Redesigning an antibody against a Rieske domain-containing protein

A methionine on a helix of the target, a Rieske domain-containing protein from Tepidibacillus, meets loops from both chains of our starting antibody Fv. Around it lie other greasy side chains, along with aspartates and lysines.

Target: MNRAEFLSQMKKSLLEAAKEFVSPLIEEDVEKIDQLFDEMTGVKRHTLGHLHPKAFIGVKDLFLENRSISLYSNGEEMKALDKTCPICHTFIQWIPFEKKLICLACNKQYFIEKNEGQFVPKFYPLKEKDGKWFVLIEKM

Starting antibody: VH: EVHLVESGGALVKPGGSLKLSCAASGFSVSEYGMSWVRQTPDKRLEWVATILPSGSITYYPDSVKGQFTISRDNAKNTLYLQMSSLKSEDTAMYYCSIINNYALQYWGQGTSVTVSS VL: DVLMTQTPLSLPVSLGDQASISCKSSQSLDYGGGFSLLEWYLQKPGQSPKLLVYKASDRGSGVPDRFSGSGSGTDFTLKISRVEAEDLGTYYCFQLRPASSAFGGGTKLEIK

Modelled complex:
């Protein structure tokens, strides 16, 4: 390791140490700003309780803001989606083994891990703060 | 159907003042942020103000801070822009917009402001 | 302030061509909900701007599926898979963060 590389590693280590001392204060202010921004856009946060990406593999269904919502997790990533077909507005069905959604009314399918198919479900953003997970749903 | 109508645009001399209005119909604005955006003669779009649903917090770019004041009257479903000390560079078409789901989802047709001696 | 850089400034195409427009920001637009705060608007001649794409990749209401947005961080792209005559106009990228909201300089799509 040459002198320049050593100094660069020292600066990185000092910056990360500074983040640990200041991070809780900065994160509290950022979270407040983000809550105001979500409110500005007409979006509501809903806690997911104990559910997070590593808490399960498969699908869990929720009812929030008068909407049927599925949480999908593959153990690493979690996605939230509306259980309504974006084309015909009927309920879409999971085929969990094939990791896909089908709309029986339209005879169309969507593969969630490939993110491809004959329709794209409406997804809802997920947000994590201090190990707690939230889904963001517009009020409409 | 969401409908936004801007009004109050005029020809004014430099140093003048003007108050724009934006009346919304078909949609209650009380729970949504709103913005003013202007388009200058060279067709560039510039964000000029944003206001939170309650009206308690406002944001401006440095170029108009202290010169423009955004306000709202939720009972009248109406947004305002008070402009003062107008300059030739404030000549633009002024649009209002409703912020929904992280975007400027609905736009009015604009009202024209010309600042010329 | 966040600088938004669009390229190209002018994009002549033939009908049926694919078109691609780039938008780069001076700061990351990633948001804590797993998406980027980047929008695309089309202004047709004589009209106000209309939303095409938000959250970098979500199409606005009534927007045809030939429009697609992609990207994250600081680099974003709008693609039109098959340009139609009604796509003529100026395209703008925009980011909505309070206090630093900003538009790109615009890209004029012209049918040659």
């Amino acid at each position: 390791m040459n002198r320049a590389e050593f100094l660069s590693q020292m600066k990185k280590s000092l910056l990360e140490a500074a983040k640990e001392f200041v991070s809780p204060l900065i994160e509290e202010d950022v979270e407040k700003i983000d809550q105001l921004f979500d409110e500005m856009t007409g979006v509501k946060r809903h806690t997911l309780g104990h559910l997070h990406p590593k808490a399960f593999i498969g699908v869990k269904d929720l009812f929030l803001e008068n909407r049927s919502i599925s949480l999908y997790s593959n153990g690493e990533e979690m996605k939230a989606l509306d259980k309504t077909c974006p084309i015909c507005h009927t309920f879409i069905q999971w085929i969990p083994f094939e990791k896909k959604l089908i709309c029986l009314a339209c005879n169309k399918q969507y593969f969630i891990e490939k993110n491809e198919g004959q329709f794209v479900p409406k997804f809802y953003p997920l947000k994590e703060k201090d190990g707690k997970w939230f889904v963001l749903i517009e009020k409409m | 159907e969401v409908h936004l109508v801007e009004s109050g645009g005029a020809l004014v001399k430099p140093g003048g003042s003007l108050k724009l209005s934006c009346a919304a119909s078909g949609f209650s604005v009380s729970e949504y942020g709103m913005s003013w955006v202007r388009q200058t003669p060279d067709k560039r779009l510039e964000w000029v103000a944003t206001i939170l649903p309650s009206g308690s917090i406002t944001y401006y770019p440095d170029s108009v801070k202290g010169q423009f004041t955004i306000s709202r009257d939720n009972a009248k479903n109406t947004l305002y822009l008070q402009m003062s000390s107008l300059k030739s560079e404030d000549t633009a078409m002024y649009y209002c917009s409703i912020i929904n789901n992280y975007a400027l989802q609905y736009w009015g047709q604009g009202t024209s402001v010309t600042v010329s001696s | 302030d966040v600088l938004m850089t669009q390229t190209p400034l002018s994009l002549p195409v033939s009908l049926g061509d694919q078109a691609s427009i780039s938008c780069k920001s001076s700061q990351s637009l990633d948001y804590g909900g797993g998406f980027s705060l980047l929008e695309w608007y089309l202004q047709k001649p004589g009209q106000s701007p209309k939303l095409l794409v938000y959250k970098a990749s979500d199409r606005g209401s009534g927007v045809p599926d030939r429009f697609s947005g992609s990207g994250s961080g600081t680099d974003f792209t709008l693609k039109i898979s098959r340009v139609e005559a009604e796509d003529l106009g100026t395209y703008y990228c925009f980011q909505l963060r309070p206090a630093s909201s900003a538009f790109g300089g615009g890209t004029k799509l012209e049918i040659k």

Every structure here is predicted, and every outcome is computed from the modelled interface rather than measured. Numbering runs sequentially along each chain.

That methionine is target M40, and heavy-chain L52, P53 and I99 gather around it. One helical turn away, target F37 meets heavy-chain Y102 and light-chain Y31, L37, L96 and P98. Each round tests script-chosen substitutions against the reference, the best design so far.

Q: What comes of heavy-chain P to K at position 53 together with N to Q at position 101?

A: The pair underperforms in silico. In the reference, P53 rests on target M40, while N101 shares a backbone hydrogen bond with target T41 and touches target E138. The variant cannot be placed reliably, so the cause remains uncertain.

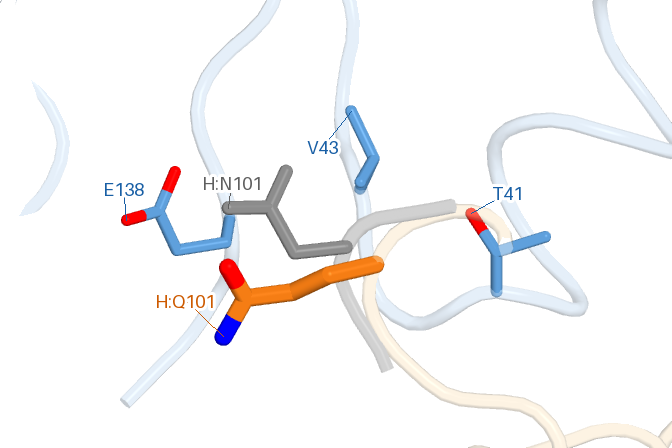
Heavy-chain N to Q at position 101 near target T41, V43 and E138, with the old side chain gray, the new one orange and target residues blue. Only one of the repeated predictions is pictured each time, with dashes for its possible hydrogen bonds; the text counts only contacts that most of the models share.

Q: How does light-chain G to S at position 32 fare?

A: It is expected to be a stronger binder and becomes the reference. Glycine, in CDR-L1, only grazes target K127. Serine hydrogen bonds to target D34 and K127, a pairing that suits a hydroxyl able to both donate and accept.

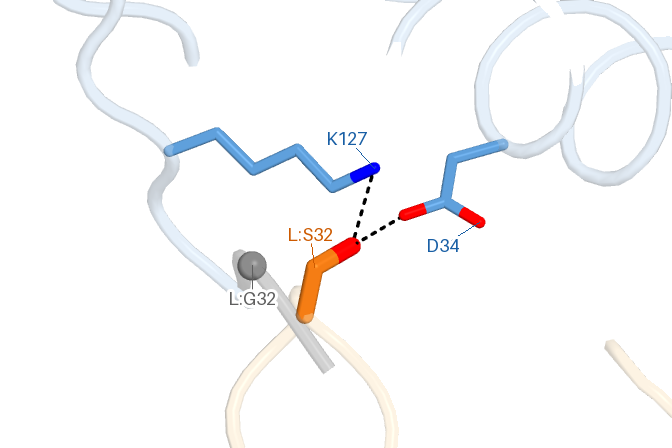
Light-chain G to S at position 32, with target D34 and K127.

Q: What about light-chain Y to R at position 31?

A: This underperforms badly in silico. Tyrosine lies against target D34 and F37, hydrogen bonding to the D34 backbone and to D38. Arginine might seem suited to those acids, but it probably cannot replace the ring's fit. Its own contacts are unknown because the modelled complex is unreliable.

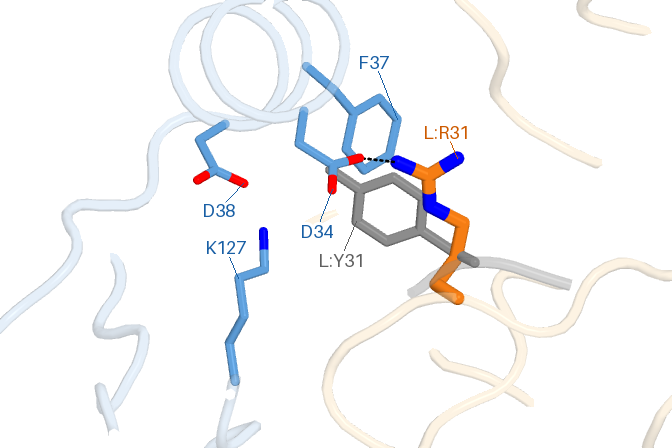
Light-chain Y to R at position 31, with target D34, F37, D38 and K127.

Q: What follows from light-chain L to V at position 37 plus R to G at position 97?

A: The combination outperforms in silico, and both substitutions are kept. Valine preserves leucine's contact with target F37, while position 97 only skims the target before and after. Nearby, light-chain P98 moves from target M40 to I33, and heavy-chain P53 and N100 reach target E39 and M140, respectively. Smaller side chains may let the loops settle differently, though neither substitution can be credited alone.

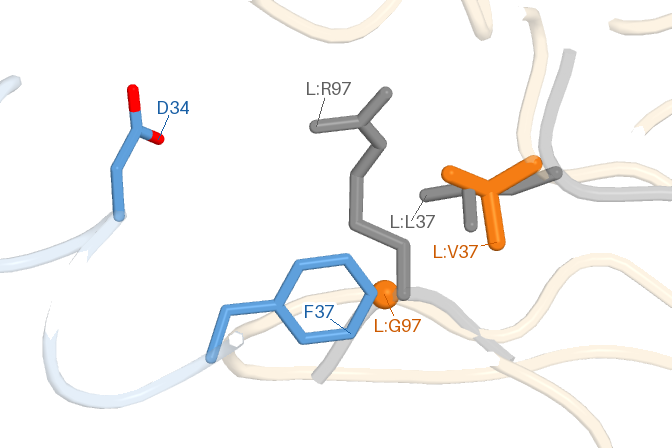
Light-chain R to G at position 97 and L to V at position 37, with target D34 and F37.

Q: And light-chain Y to V at position 31 with F to L at position 35?

A: A weaker binder is expected. Leucine still meets target P125 and valine still meets target F37, but the tyrosine's hydrogen bonds to target D34 and D38 vanish. Heavy-chain Y102 also loses its bond to D38. This fits a need for tyrosine at 31, although the leucine may contribute.

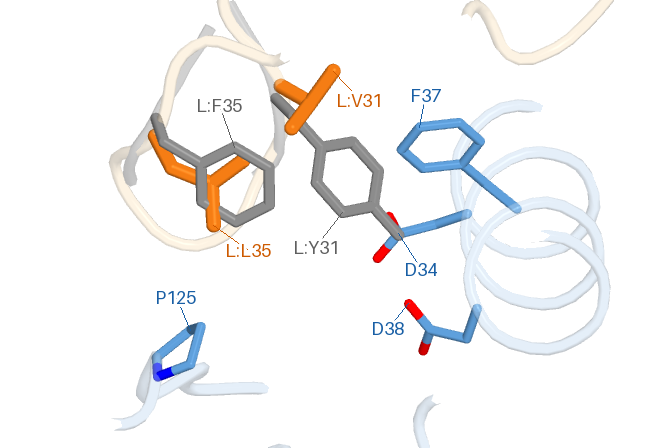
Light-chain Y to V at position 31 and F to L at position 35, with target D34, F37, D38 and P125.

Q: What happens with heavy-chain Y to F at position 32 and light-chain G to A at position 33?

A: Together they outperform in silico, giving a new reference. Phenylalanine stays against target G42 and M140, giving up tyrosine's hydrogen bond to the M140 backbone. Alanine, like glycine, merely brushes target P125, L126 and L136. These contacts do not explain the gain.

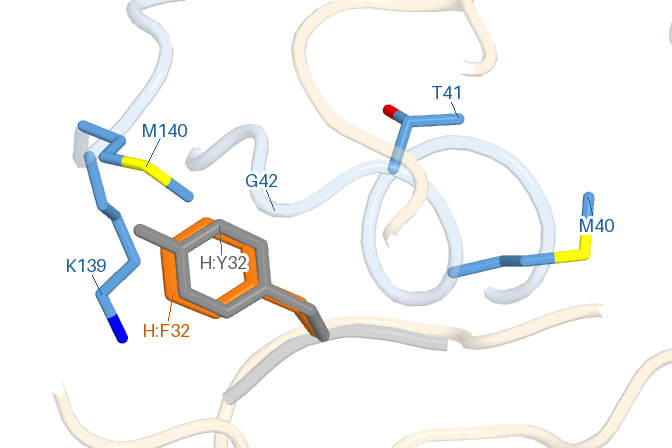
Heavy-chain Y to F at position 32, with target G42, K139 and M140 among the residues shown.

Q: What does heavy-chain G to S at position 33 do?

A: Predicted binding is about level, so glycine stays. Glycine bonds backbone to backbone with target M40. Serine also bonds to that backbone and adds packing, but heavy-chain E31 loses its salt bridge to target K139. The gains and losses may cancel.

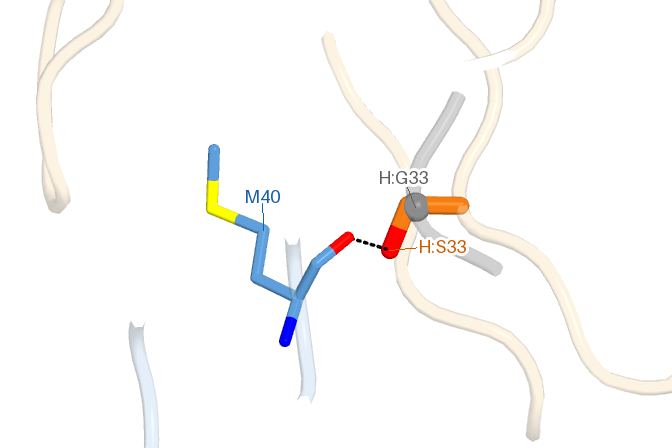
Heavy-chain G to S at position 33, with target M40.

Q: How about light-chain F to Y at position 35?

A: It is expected to be a weaker binder. Either ring sits against target P125, but with tyrosine, heavy-chain E31 loses its salt bridge and heavy-chain Y102 its bond to target D38. The extra hydroxyl may shift how the whole antibody sits.

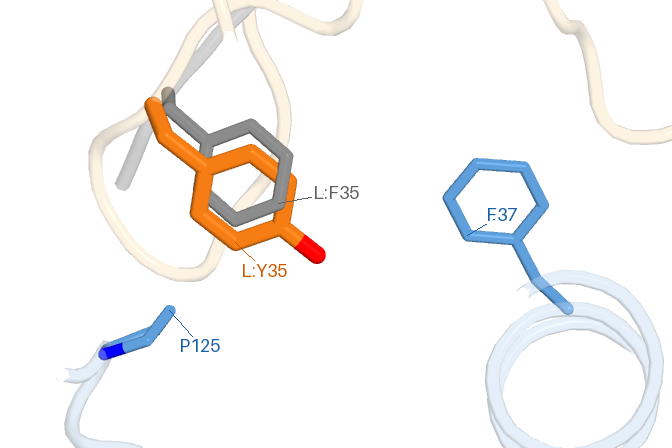
Light-chain F to Y at position 35, with target F37 and P125.

Q: Where does light-chain S to K at position 32 lead?

A: Lysine underperforms in silico. Serine's hydrogen bonds to target D34 and K127 give way to glancing contact with those residues and V30. Lysine is probably too long for this spot, and K127 may repel its charge.

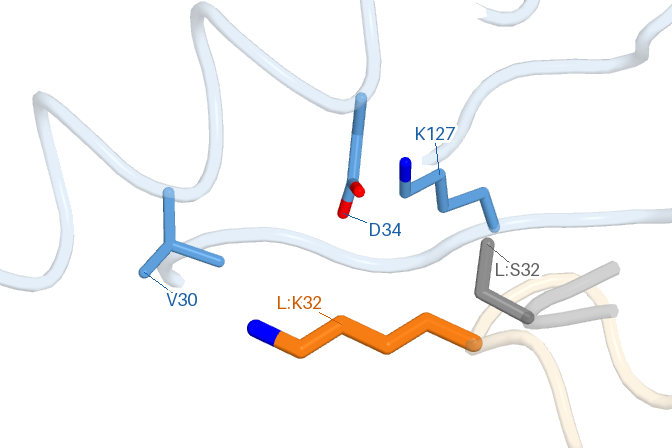
Light-chain S to K at position 32, with target V30, D34 and K127.

Q: What if heavy-chain I to Y at position 57 accompanies light-chain S to G at position 32?

A: The result is expected to bind more weakly. Tyrosine keeps isoleucine's contact with target L36, while glycine forfeits serine's bonds to target D34 and K127. Undoing the second round is a plausible cause, but the tyrosine's effect is not separated out.

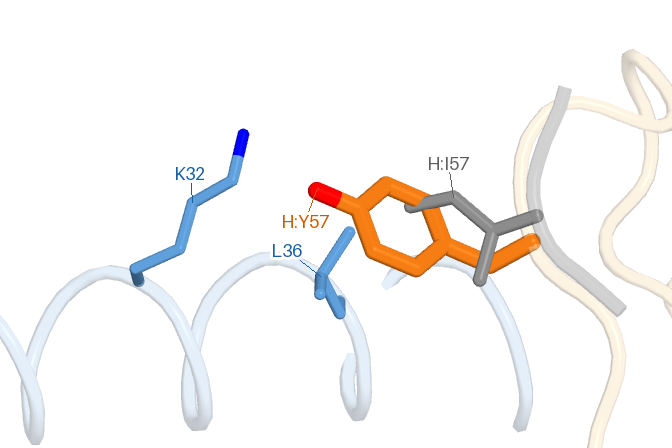
Heavy-chain I to Y at position 57, with target K32 and L36.

Q: How does heavy-chain N to R at position 100 fare?

A: Arginine outperforms in silico and joins the reference. Asparagine, in CDR-H3, leans on target M140, whereas arginine hydrogen bonds to the backbone of target K139. Heavy-chain Y59 also picks up target M40. These gains apparently outweigh some lost packing and the nearness of target R67, another positive charge.

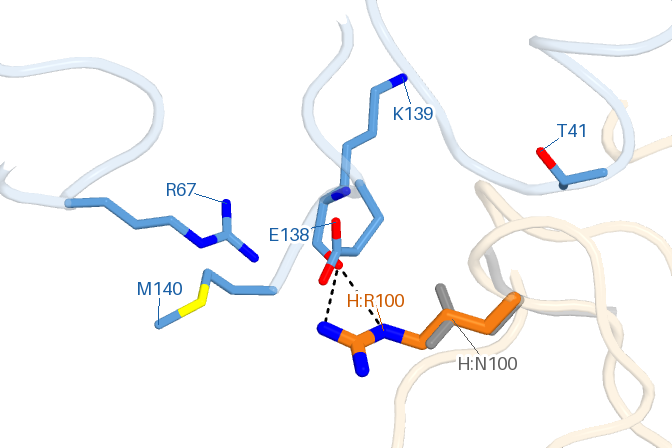
Heavy-chain N to R at position 100, with target T41, R67, E138, K139 and M140.

Q: What comes of light-chain A to F at position 33 plus L to Y at position 96?

A: A much weaker binder is expected. Where alanine hardly reaches the target, phenylalanine presses on a patch including target R45, P125, K127 and L136. Tyrosine keeps leucine's contact with target F37 and adds M40. The contacts do not account for the drop, a reminder that touching more surface need not mean fitting better.

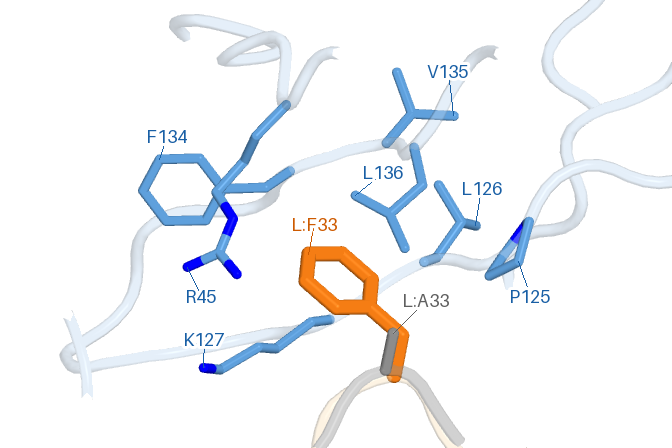
Light-chain A to F at position 33, with target R45, P125 to K127 and F134 to L136.

Q: And heavy-chain R to D at position 100?

A: Aspartate underperforms in silico. It loses arginine's bond to the target K139 backbone and only skirts target T41, E138 and M140. Although its charge should suit target R67, it is probably too short, and E138 may repel it.

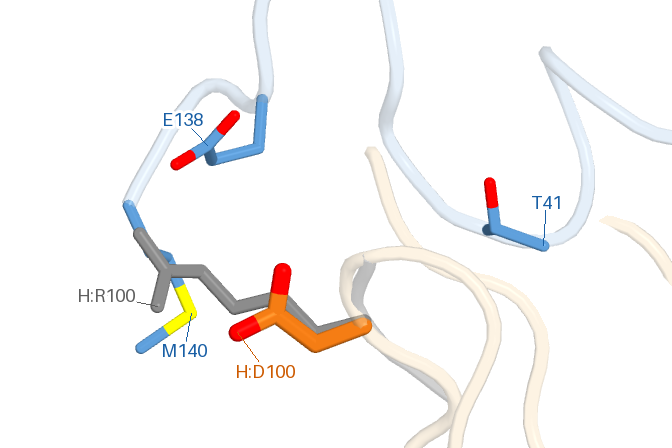
Heavy-chain R to D at position 100, with the old binder laid onto the new pose beside target T41, E138 and M140.

Q: What does heavy-chain I to P at position 57 do?

A: It roughly ties in silico, leaving the reference unchanged. Isoleucine touches target L36 from CDR-H2, while proline makes no consistent contact. That piece of packing therefore seems dispensable.

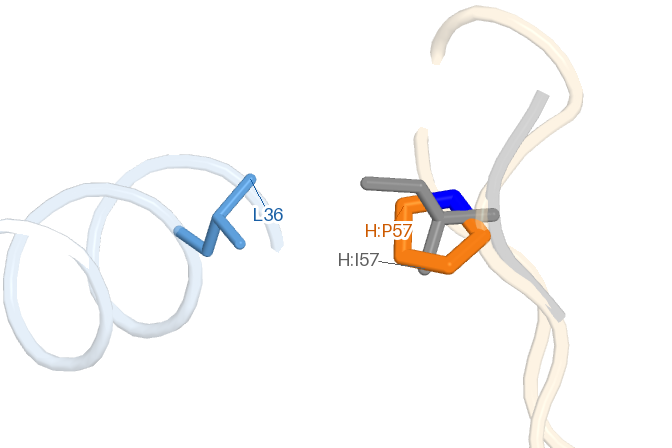
Heavy-chain I to P at position 57, with target L36.

Q: What about heavy-chain G to H at position 33?

A: It underperforms by a wide margin in silico. Histidine, like glycine, bonds to the backbone of target M40, and it also presses against that residue. However, heavy-chain T50 and L52 lose M40, and L52 loses target L36 too. The ring likely crowds its neighbours off the helix.

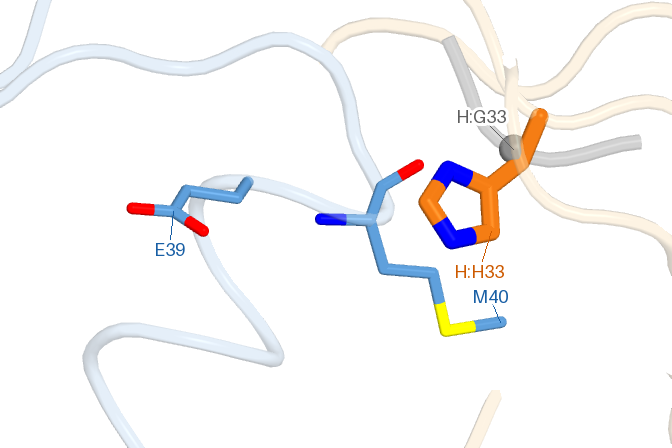
Heavy-chain G to H at position 33, with target E39 and M40.

Q: What happens with heavy-chain G to E at position 33?

A: This is expected to be a far weaker binder. No dependable pose emerges, so the fate of glycine's backbone bond to target M40 is unclear. Since serine is tolerated and histidine is not, limited room is the simplest inference, perhaps compounded by burying a charge.

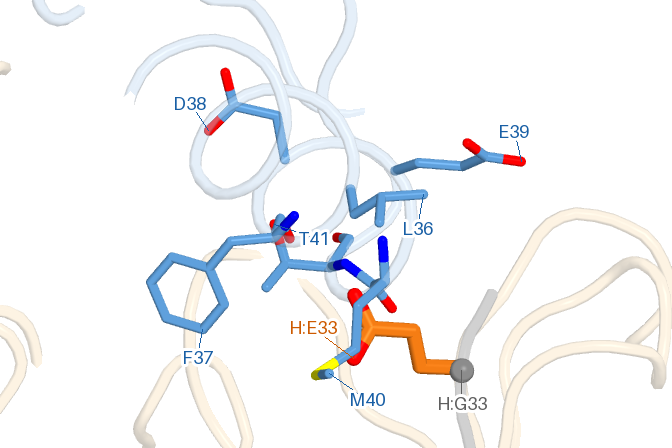
Heavy-chain G to E at position 33, with the variant laid onto the earlier design's pose beside target L36 to T41.

The best design overall is the reference set in round eleven. It carries heavy-chain F32 and R100 with light-chain S32, A33, V37 and G97. Its interface is predicted with confidence, and it is expected to be a far stronger binder than the starting antibody.

Final antibody: VH: EVHLVESGGALVKPGGSLKLSCAASGFSVSEFGMSWVRQTPDKRLEWVATILPSGSITYYPDSVKGQFTISRDNAKNTLYLQMSSLKSEDTAMYYCSIIRNYALQYWGQGTSVTVSS VL: DVLMTQTPLSLPVSLGDQASISCKSSQSLDYSAGFSVLEWYLQKPGQSPKLLVYKASDRGSGVPDRFSGSGSGTDFTLKISRVEAEDLGTYYCFQLGPASSAFGGGTKLEIK

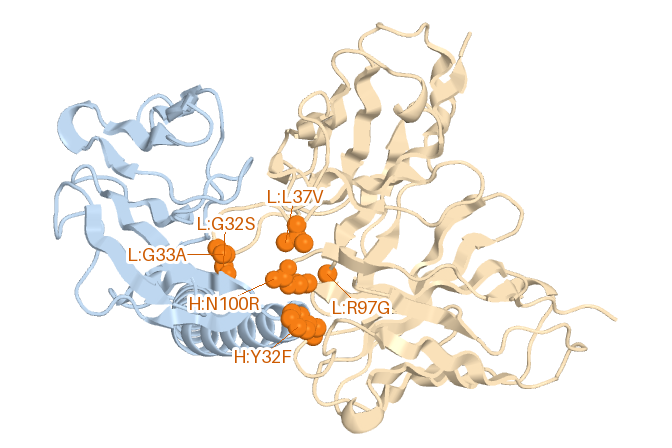
The final complex, with the target pale blue, the binder pale orange and side chains that differ from the start as orange spheres.

For this target, the predictions favor a close, largely hydrophobic fit around its helix. Target M40 is surrounded by heavy-chain T50, L52, Y59 and I99, and target F37 by heavy-chain Y102 and light-chain Y31, V37, L96 and P98. Heavy-chain G33 and N101 add backbone bonds to target M40 and T41, and heavy-chain position 33 does best as small as glycine or serine.

Around that core, the predictions favor well-placed polar groups: light-chain Y31 and heavy-chain Y102 for target D38, a short hydroxyl at light-chain 32 for target D34 and K127, and heavy-chain E31 and R100 for the charge and backbone of target K139. They disfavor bulk at heavy-chain 33, aspartate at heavy-chain 100 and, on the light chain, replacing Y31 or S32, adding a hydroxyl to F35, or placing large rings at 33 and 96 together.